Client: The surface my antibody Fv covers is a patch of strands and adjoining loops on a head-tail adaptor protein from Paracoccaceae.

Target: MVHLSKRLTLEERVETADGAGGFVESWRVVGDLWAHIDARSGRVRNGDAVSVSVVRYRIVVRSAPVGSEQRPRADQRFRYGRQAYVIDAVAPHDEAGLYLECWAHVEVAA

Starting Fv: VH: QVQLQQSGAELMKPGASVKISCKSTGYTFTDYTMEWIKQRPGHGLEWIGEIYPLDSATNYNEKFKGKATFTADTSSNTAYMQLSSLTFEDSAVYYCARRITEPGQSGLDYWGQGTSVTVSS VL: DIVMTQSPSSLSASLGGRVTITCKASQDIGAYIGWYQHRPGKGPRLLIHYNTNLQPGIPSRFSGGGSGRDYSFNISNLEPEDIATYYCLQLYDGNTFGGGTKLEIK

Predicted starting complex, target first:
């Protein structure tokens, strides 16, 4: 049984011209989703002598119809307060298709 | 169309509990977060917390933890807020409001008419 | 917690006139702000969502704008039905209302 105890904001990247020939990246709302967040940790060697723990998150949400604007996609992010989870991959969570499983890494929200 | 109908005014004594209802029509009750808001006389609006009727998940403003308890009945499309251990500070109008889920939007788009709670000796 | 400082707390204006109400957030809220009208004896009503977007059926004489921490709300061509208290609400982190602005029309 999945318990969707946290409300997250799904956001997507937008680029806006800054008037000086460059662009400013920002985020805009796609929608709100209730989710289960499960912190998973892994170990990645970074150089010869240092082991760096990389925290990945499994974020389970209620499934949205294929093609829906509110269905999470890779390169979008979930934001919870000031904490941001950039989505790496999305897959079905259950056989019945009621939930989606989003794998994400942490990014500090701007 | 969309309507949130709240229960009627309540006159209560200190120390009692009260349960306010918010009946939803015109939309799929379990698809939307329900918000609860307080307004004391002469004061502005204050967020109490929210409930997701599909899973009964809740978030509470820290100030109202232990004071307010949310439930939802999906068979009657009704959200409830119980206020416990009432004090004079709990005298207020209480609103339910629906949180937008439409793409690219953010806000509380439909509100109940308000439920007045008066706590007096 | 994000604090929303709304100004002014009250104002009085003439029919057909124009008013500006501001909200300043204690931090950047990414345009996650809405503006609400609260008429006496009724529940609040959403006018503007996500900073600048009018709700269906809301006249274009209502407008919103701003960015970062600083937001404004304007009513032009004031009508008697605009007598109300107006609130901003941030939805970026938690939910915080501004203190409200009571509008009277003289």

Consultant: Numbering runs sequentially along each chain. The heavy chain gathers around target W34 and R7, while the light chain covers target V29, E11 and R79. All structures and binding changes here are computed, not measured in a lab.

Client: How would you describe the impact of heavy-chain E50D/light-chain Y50F on binding?

Consultant: Strongly negative, the prediction says. Heavy-chain E50 forms a salt bridge with target R7, and light-chain Y50 hydrogen-bonds to the target's V29 backbone. A shorter acid and a missing hydroxyl could break both links, but the mutant cannot be placed reliably.

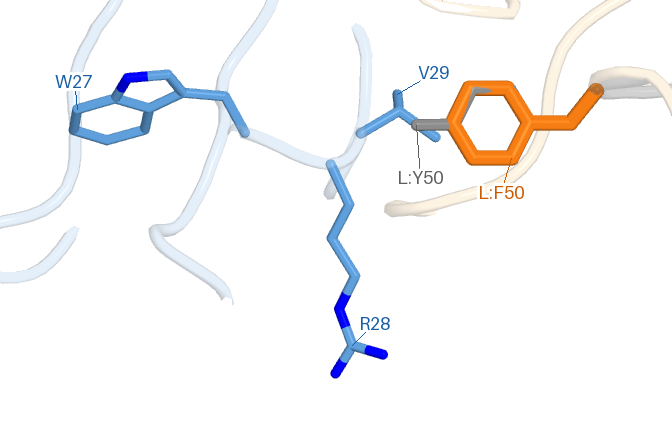
Light-chain Y50F overlaid on the earlier pose, with the old side chain gray, the new one orange, and target W27, R28 and V29 blue. In every panel, a dashed line is a polar contact in that particular model; the text goes by what most predictions agree on, which may be fewer bonds.

Client: Is heavy-chain T58E/light-chain Y92W likely to gain or lose affinity?

Consultant: It is predicted to lose a great deal. Heavy-chain T58 only grazes target W34, whereas light-chain Y92 rests against target R79. Tryptophan may be too bulky or the new charge unwelcome; no dependable structure settles it.

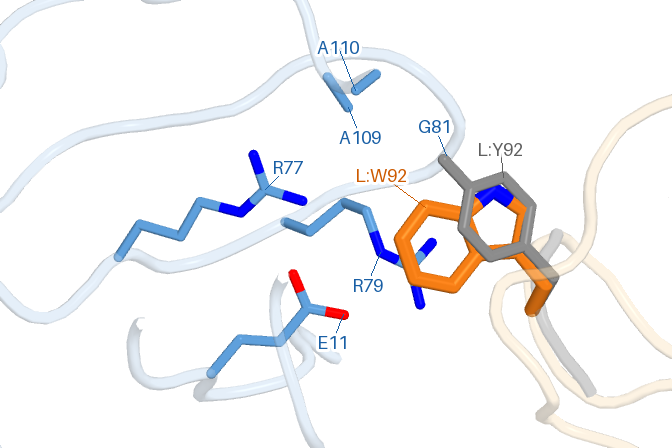
Light-chain Y92W overlaid on the earlier pose, near target E11, R79 and G81.

Client: Does heavy-chain D55A/light-chain Y32F bind more strongly than the current lead?

Consultant: No, predicted binding weakens. The alanine loses a hydrogen bond to the target's L4 backbone and contact with H3. The phenylalanine keeps target V29 but loses T9 and the hydrogen bond to E11. Light-chain Q27 also loses its bond to target R82, so several polar links may share the cost.

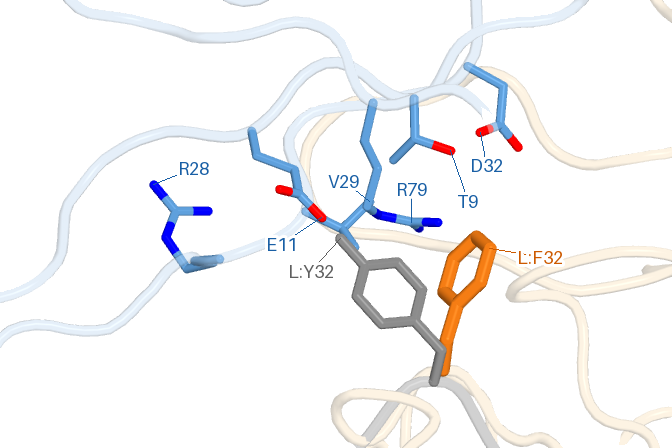
Light-chain Y32F beside target T9, E11 and V29.

Client: What impact does heavy-chain Y52F/P103N have?

Consultant: A negligible one is expected. Heavy-chain F52 still lies against target W34 and adds L4, suggesting the hydroxyl is dispensable. The asparagine only brushes target E69 and Q70, where proline sits snugly.

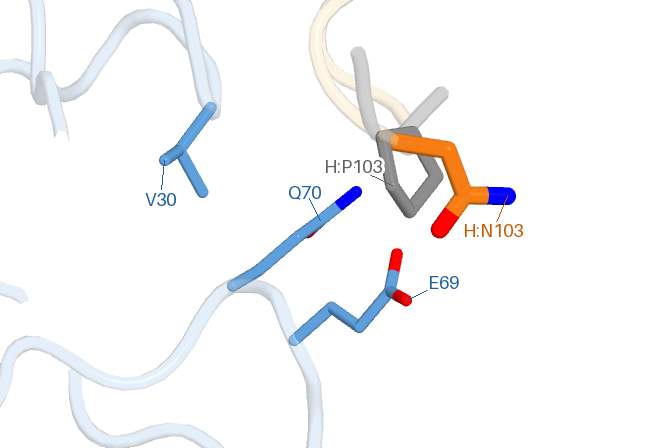
Heavy-chain P103N beside target V30, E69 and Q70.

Client: Should heavy-chain Y52D/light-chain A31K gain or lose affinity?

Consultant: Lose heavily, by prediction. Aspartate replaces the ring against target W34 with a small charged group, probably a poor partner for an indole. Light-chain A31 has no steady contact, but with no trustworthy pose, the lysine cannot be cleared.

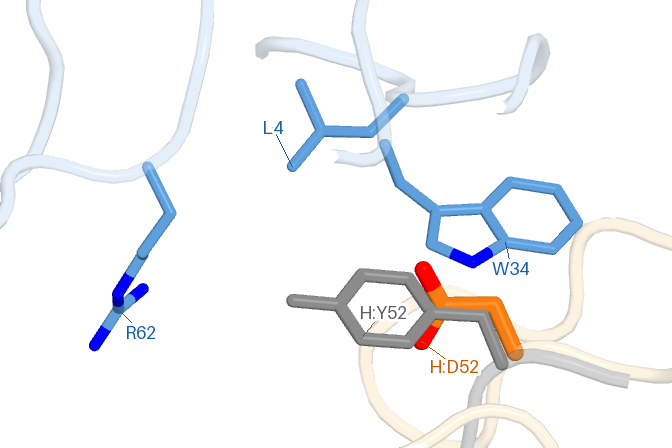
Heavy-chain Y52D overlaid on the earlier pose, near target L4, W34 and R62.

Client: Does heavy-chain A57S/T101Y strengthen binding?

Consultant: No, modelled binding falls sharply. Heavy-chain A57 nestles against target S5 and W34, and heavy-chain T101 bonds through its backbone to target Q70. Serine adds polarity and tyrosine may crowd the loop, though the mutant's placement is uncertain.

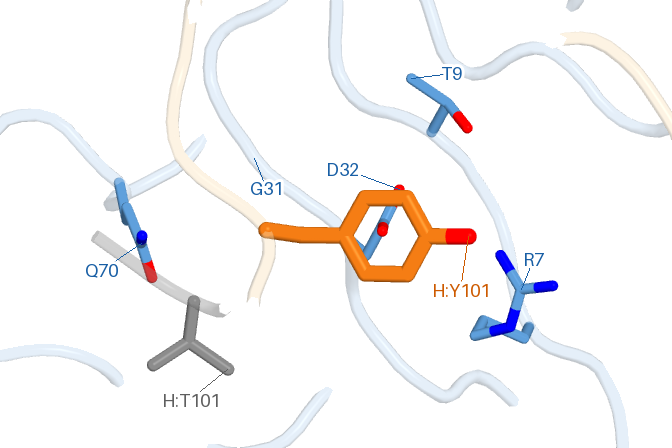
Heavy-chain T101Y overlaid on the earlier pose, near target R7, D32 and Q70.

Client: How would you describe the impact of light-chain Y50K/Y92F?

Consultant: Very negative, in the model. Lysine removes the ring lying on target R28 and V29 and brings positive charge near that arginine. Phenylalanine seems milder, but no credible complex emerges, and neither edit is isolated.

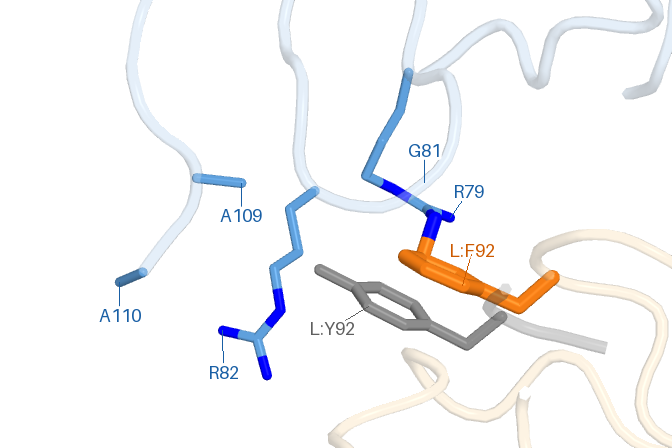
Light-chain Y92F beside target R79, G81 and R82.

Client: Would heavy-chain Y52D/light-chain Y32I gain or lose affinity?

Consultant: A large loss is predicted. The rings facing target W34 and V29 both go, along with the hydroxyl that bonds to target E11. That plausibly undermines both chains' grip, though the binding geometry is unresolved.

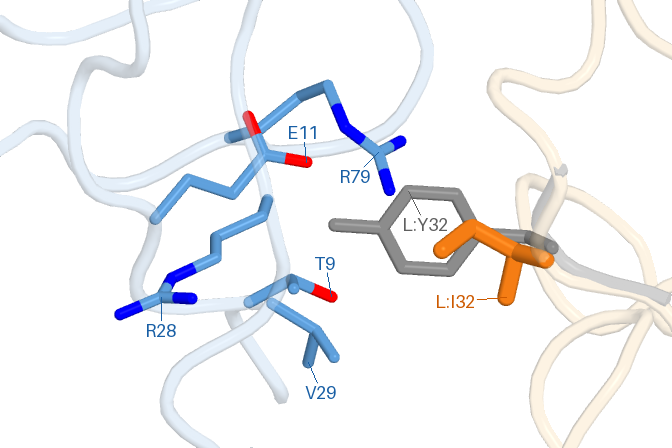
Light-chain Y32I overlaid on the earlier pose, near target T9, E11 and V29.

Client: Does heavy-chain L54I/light-chain Y92R bind more strongly than the current lead?

Consultant: No, computed binding is far weaker. The new arginine would face target R79 and may be repelled, while isoleucine changes the shape meeting target R62. Without a reliable pose, both explanations are inferences.

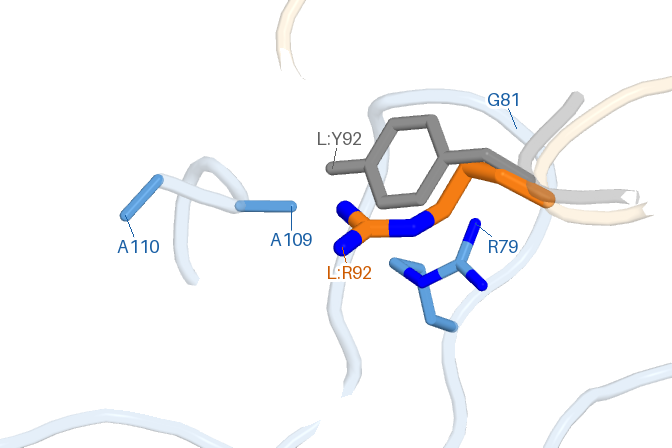
Light-chain Y92R overlaid on the earlier pose, near target R79 and G81.

Client: What is the impact of heavy-chain L54K/T101N?

Consultant: Positive, by prediction, and this mutant becomes the current lead. The asparagine keeps the backbone bond to target Q70 and adds a hydrogen bond to the target's D32 backbone, a job that suits a small amide. The lysine still lies along target R62, and heavy-chain D55 leaves target H3 and L4 to form a salt bridge with that arginine. Heavy-chain G104 also gains a backbone bond to target V29. Either edit could be responsible.

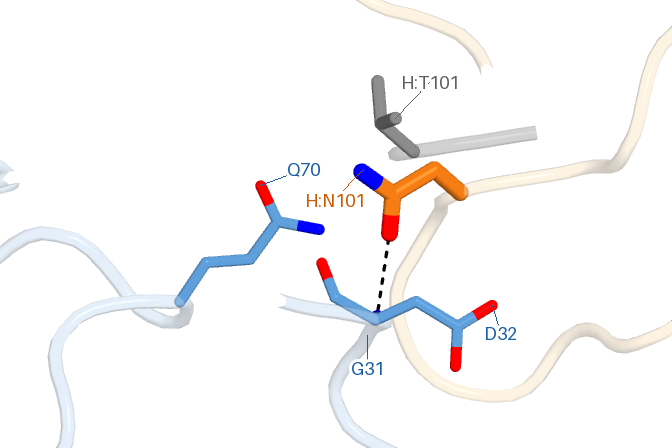
Heavy-chain T101N beside target G31, D32 and Q70.

Client: On that background, is heavy-chain Y52F/E102T likely to gain or lose affinity?

Consultant: Likely neither; predicted affinity holds. Phenylalanine again preserves the contact with target W34, and threonine, like glutamate, only skims target V30 and Q70. Light-chain Y50 loses its bond to the target's V29 backbone without evident cost.

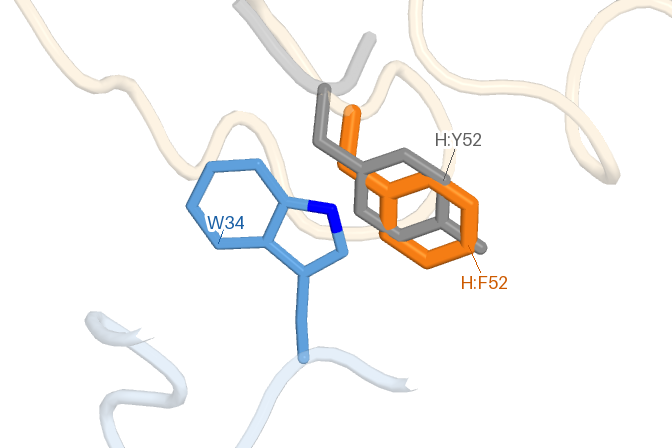
Heavy-chain Y52F beside target W34.

Client: Does heavy-chain E50I/D55G bring stronger binding?

Consultant: No, it is expected to be much weaker. The edits remove the acids paired with target R7 and R62. Losing those salt bridges is a plausible cause, although the model finds no convincing arrangement.

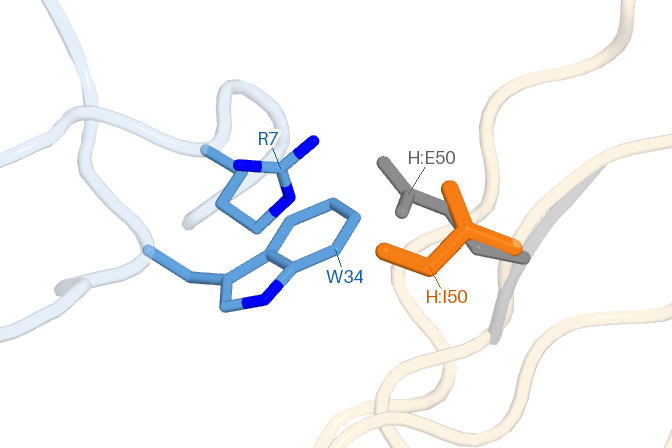
Heavy-chain E50I overlaid on the earlier pose, near target R7 and W34.

Client: How does heavy-chain E102I/light-chain Q27N affect binding?

Consultant: Positively, in the prediction, so both edits join the current lead. Light-chain N27 hydrogen-bonds to target R82, which the glutamine in the previous lead only leans on. Light-chain Y92 gains contact with target R82, and heavy-chain P103 with target V30. The isoleucine hardly meets the target, so its own contacts explain little.

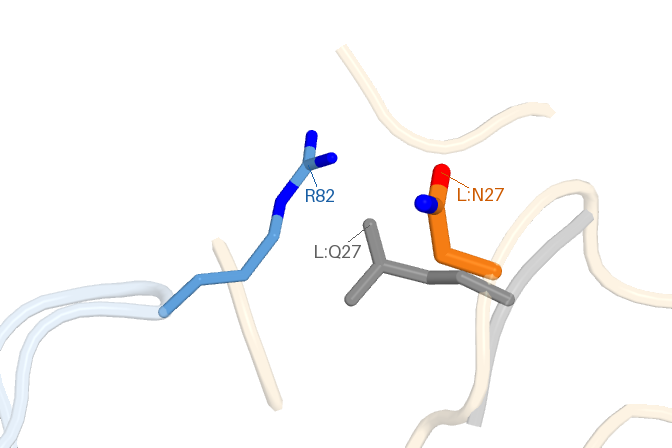
Light-chain Q27N beside target R82.

Client: Is light-chain Y50W/Y92S likely to gain or lose affinity?

Consultant: It is predicted to lose affinity. Tryptophan maintains contact with target V29. Serine keeps the backbone bond to target R79 but gives up the packing against R79 and R82, and light-chain N27 loses its bond to target R82. That points to the missing ring, without clearing tryptophan.

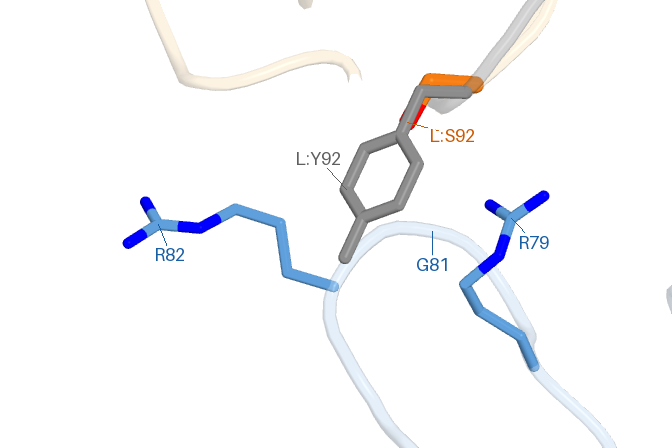
Light-chain Y92S beside target R79, G81 and R82.

Client: Does heavy-chain T58A/light-chain G30D bind more strongly than the current lead?

Consultant: No; modelled binding roughly matches it, and the lead stays. Alanine, like threonine, is marginal to target W34. The aspartate sits near the like-charged target E11, with no clear net penalty.

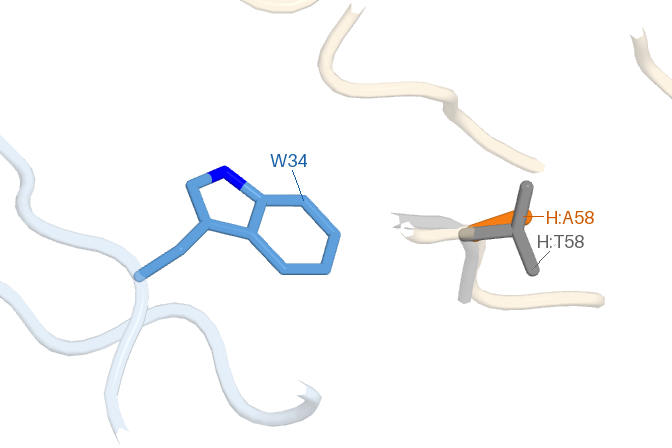
Heavy-chain T58A beside target W34.

Client: Which design is best overall?

Consultant: The one carrying heavy-chain L54K/T101N/E102I and light-chain Q27N. It is predicted to bind far better than the start, with moderate confidence in its interface.

Final Fv: VH: QVQLQQSGAELMKPGASVKISCKSTGYTFTDYTMEWIKQRPGHGLEWIGEIYPKDSATNYNEKFKGKATFTADTSSNTAYMQLSSLTFEDSAVYYCARRINIPGQSGLDYWGQGTSVTVSS VL: DIVMTQSPSSLSASLGGRVTITCKASNDIGAYIGWYQHRPGKGPRLLIHYNTNLQPGIPSRFSGGGSGRDYSFNISNLEPEDIATYYCLQLYDGNTFGGGTKLEIK

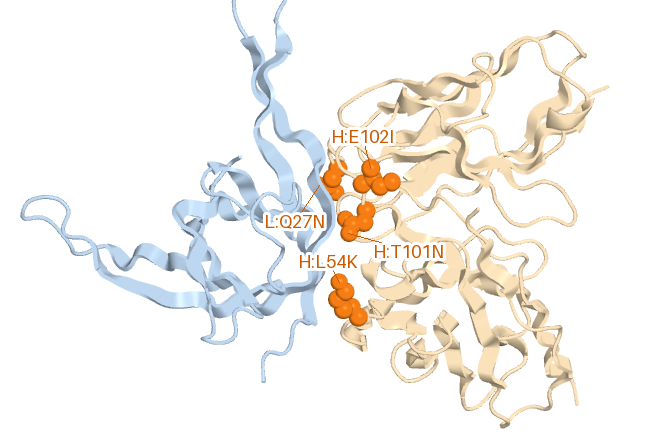
The whole final complex, with the target pale blue, the binder pale orange and the side chains changed from the start as orange spheres.

Client: What does this target want from a binder?

Consultant: The predictions favor aromatic rings at heavy-chain 52 against target W34, where tyrosine or phenylalanine serves, and tyrosines at light-chain 32, 50 and 92 across target E11, V29, R79 and R82. They favor acids, heavy-chain E50 and D55, opposite target R7 and R62, and small amides, heavy-chain N101 and light-chain N27, bonding to target D32, Q70 and R82. Heavy-chain 102 appears tolerant.

Because the edits come in pairs, the warnings are tentative: avoid replacing those rings with small or charged residues, shortening or removing the acids, and adding bulk at heavy-chain 101 or light-chain 92.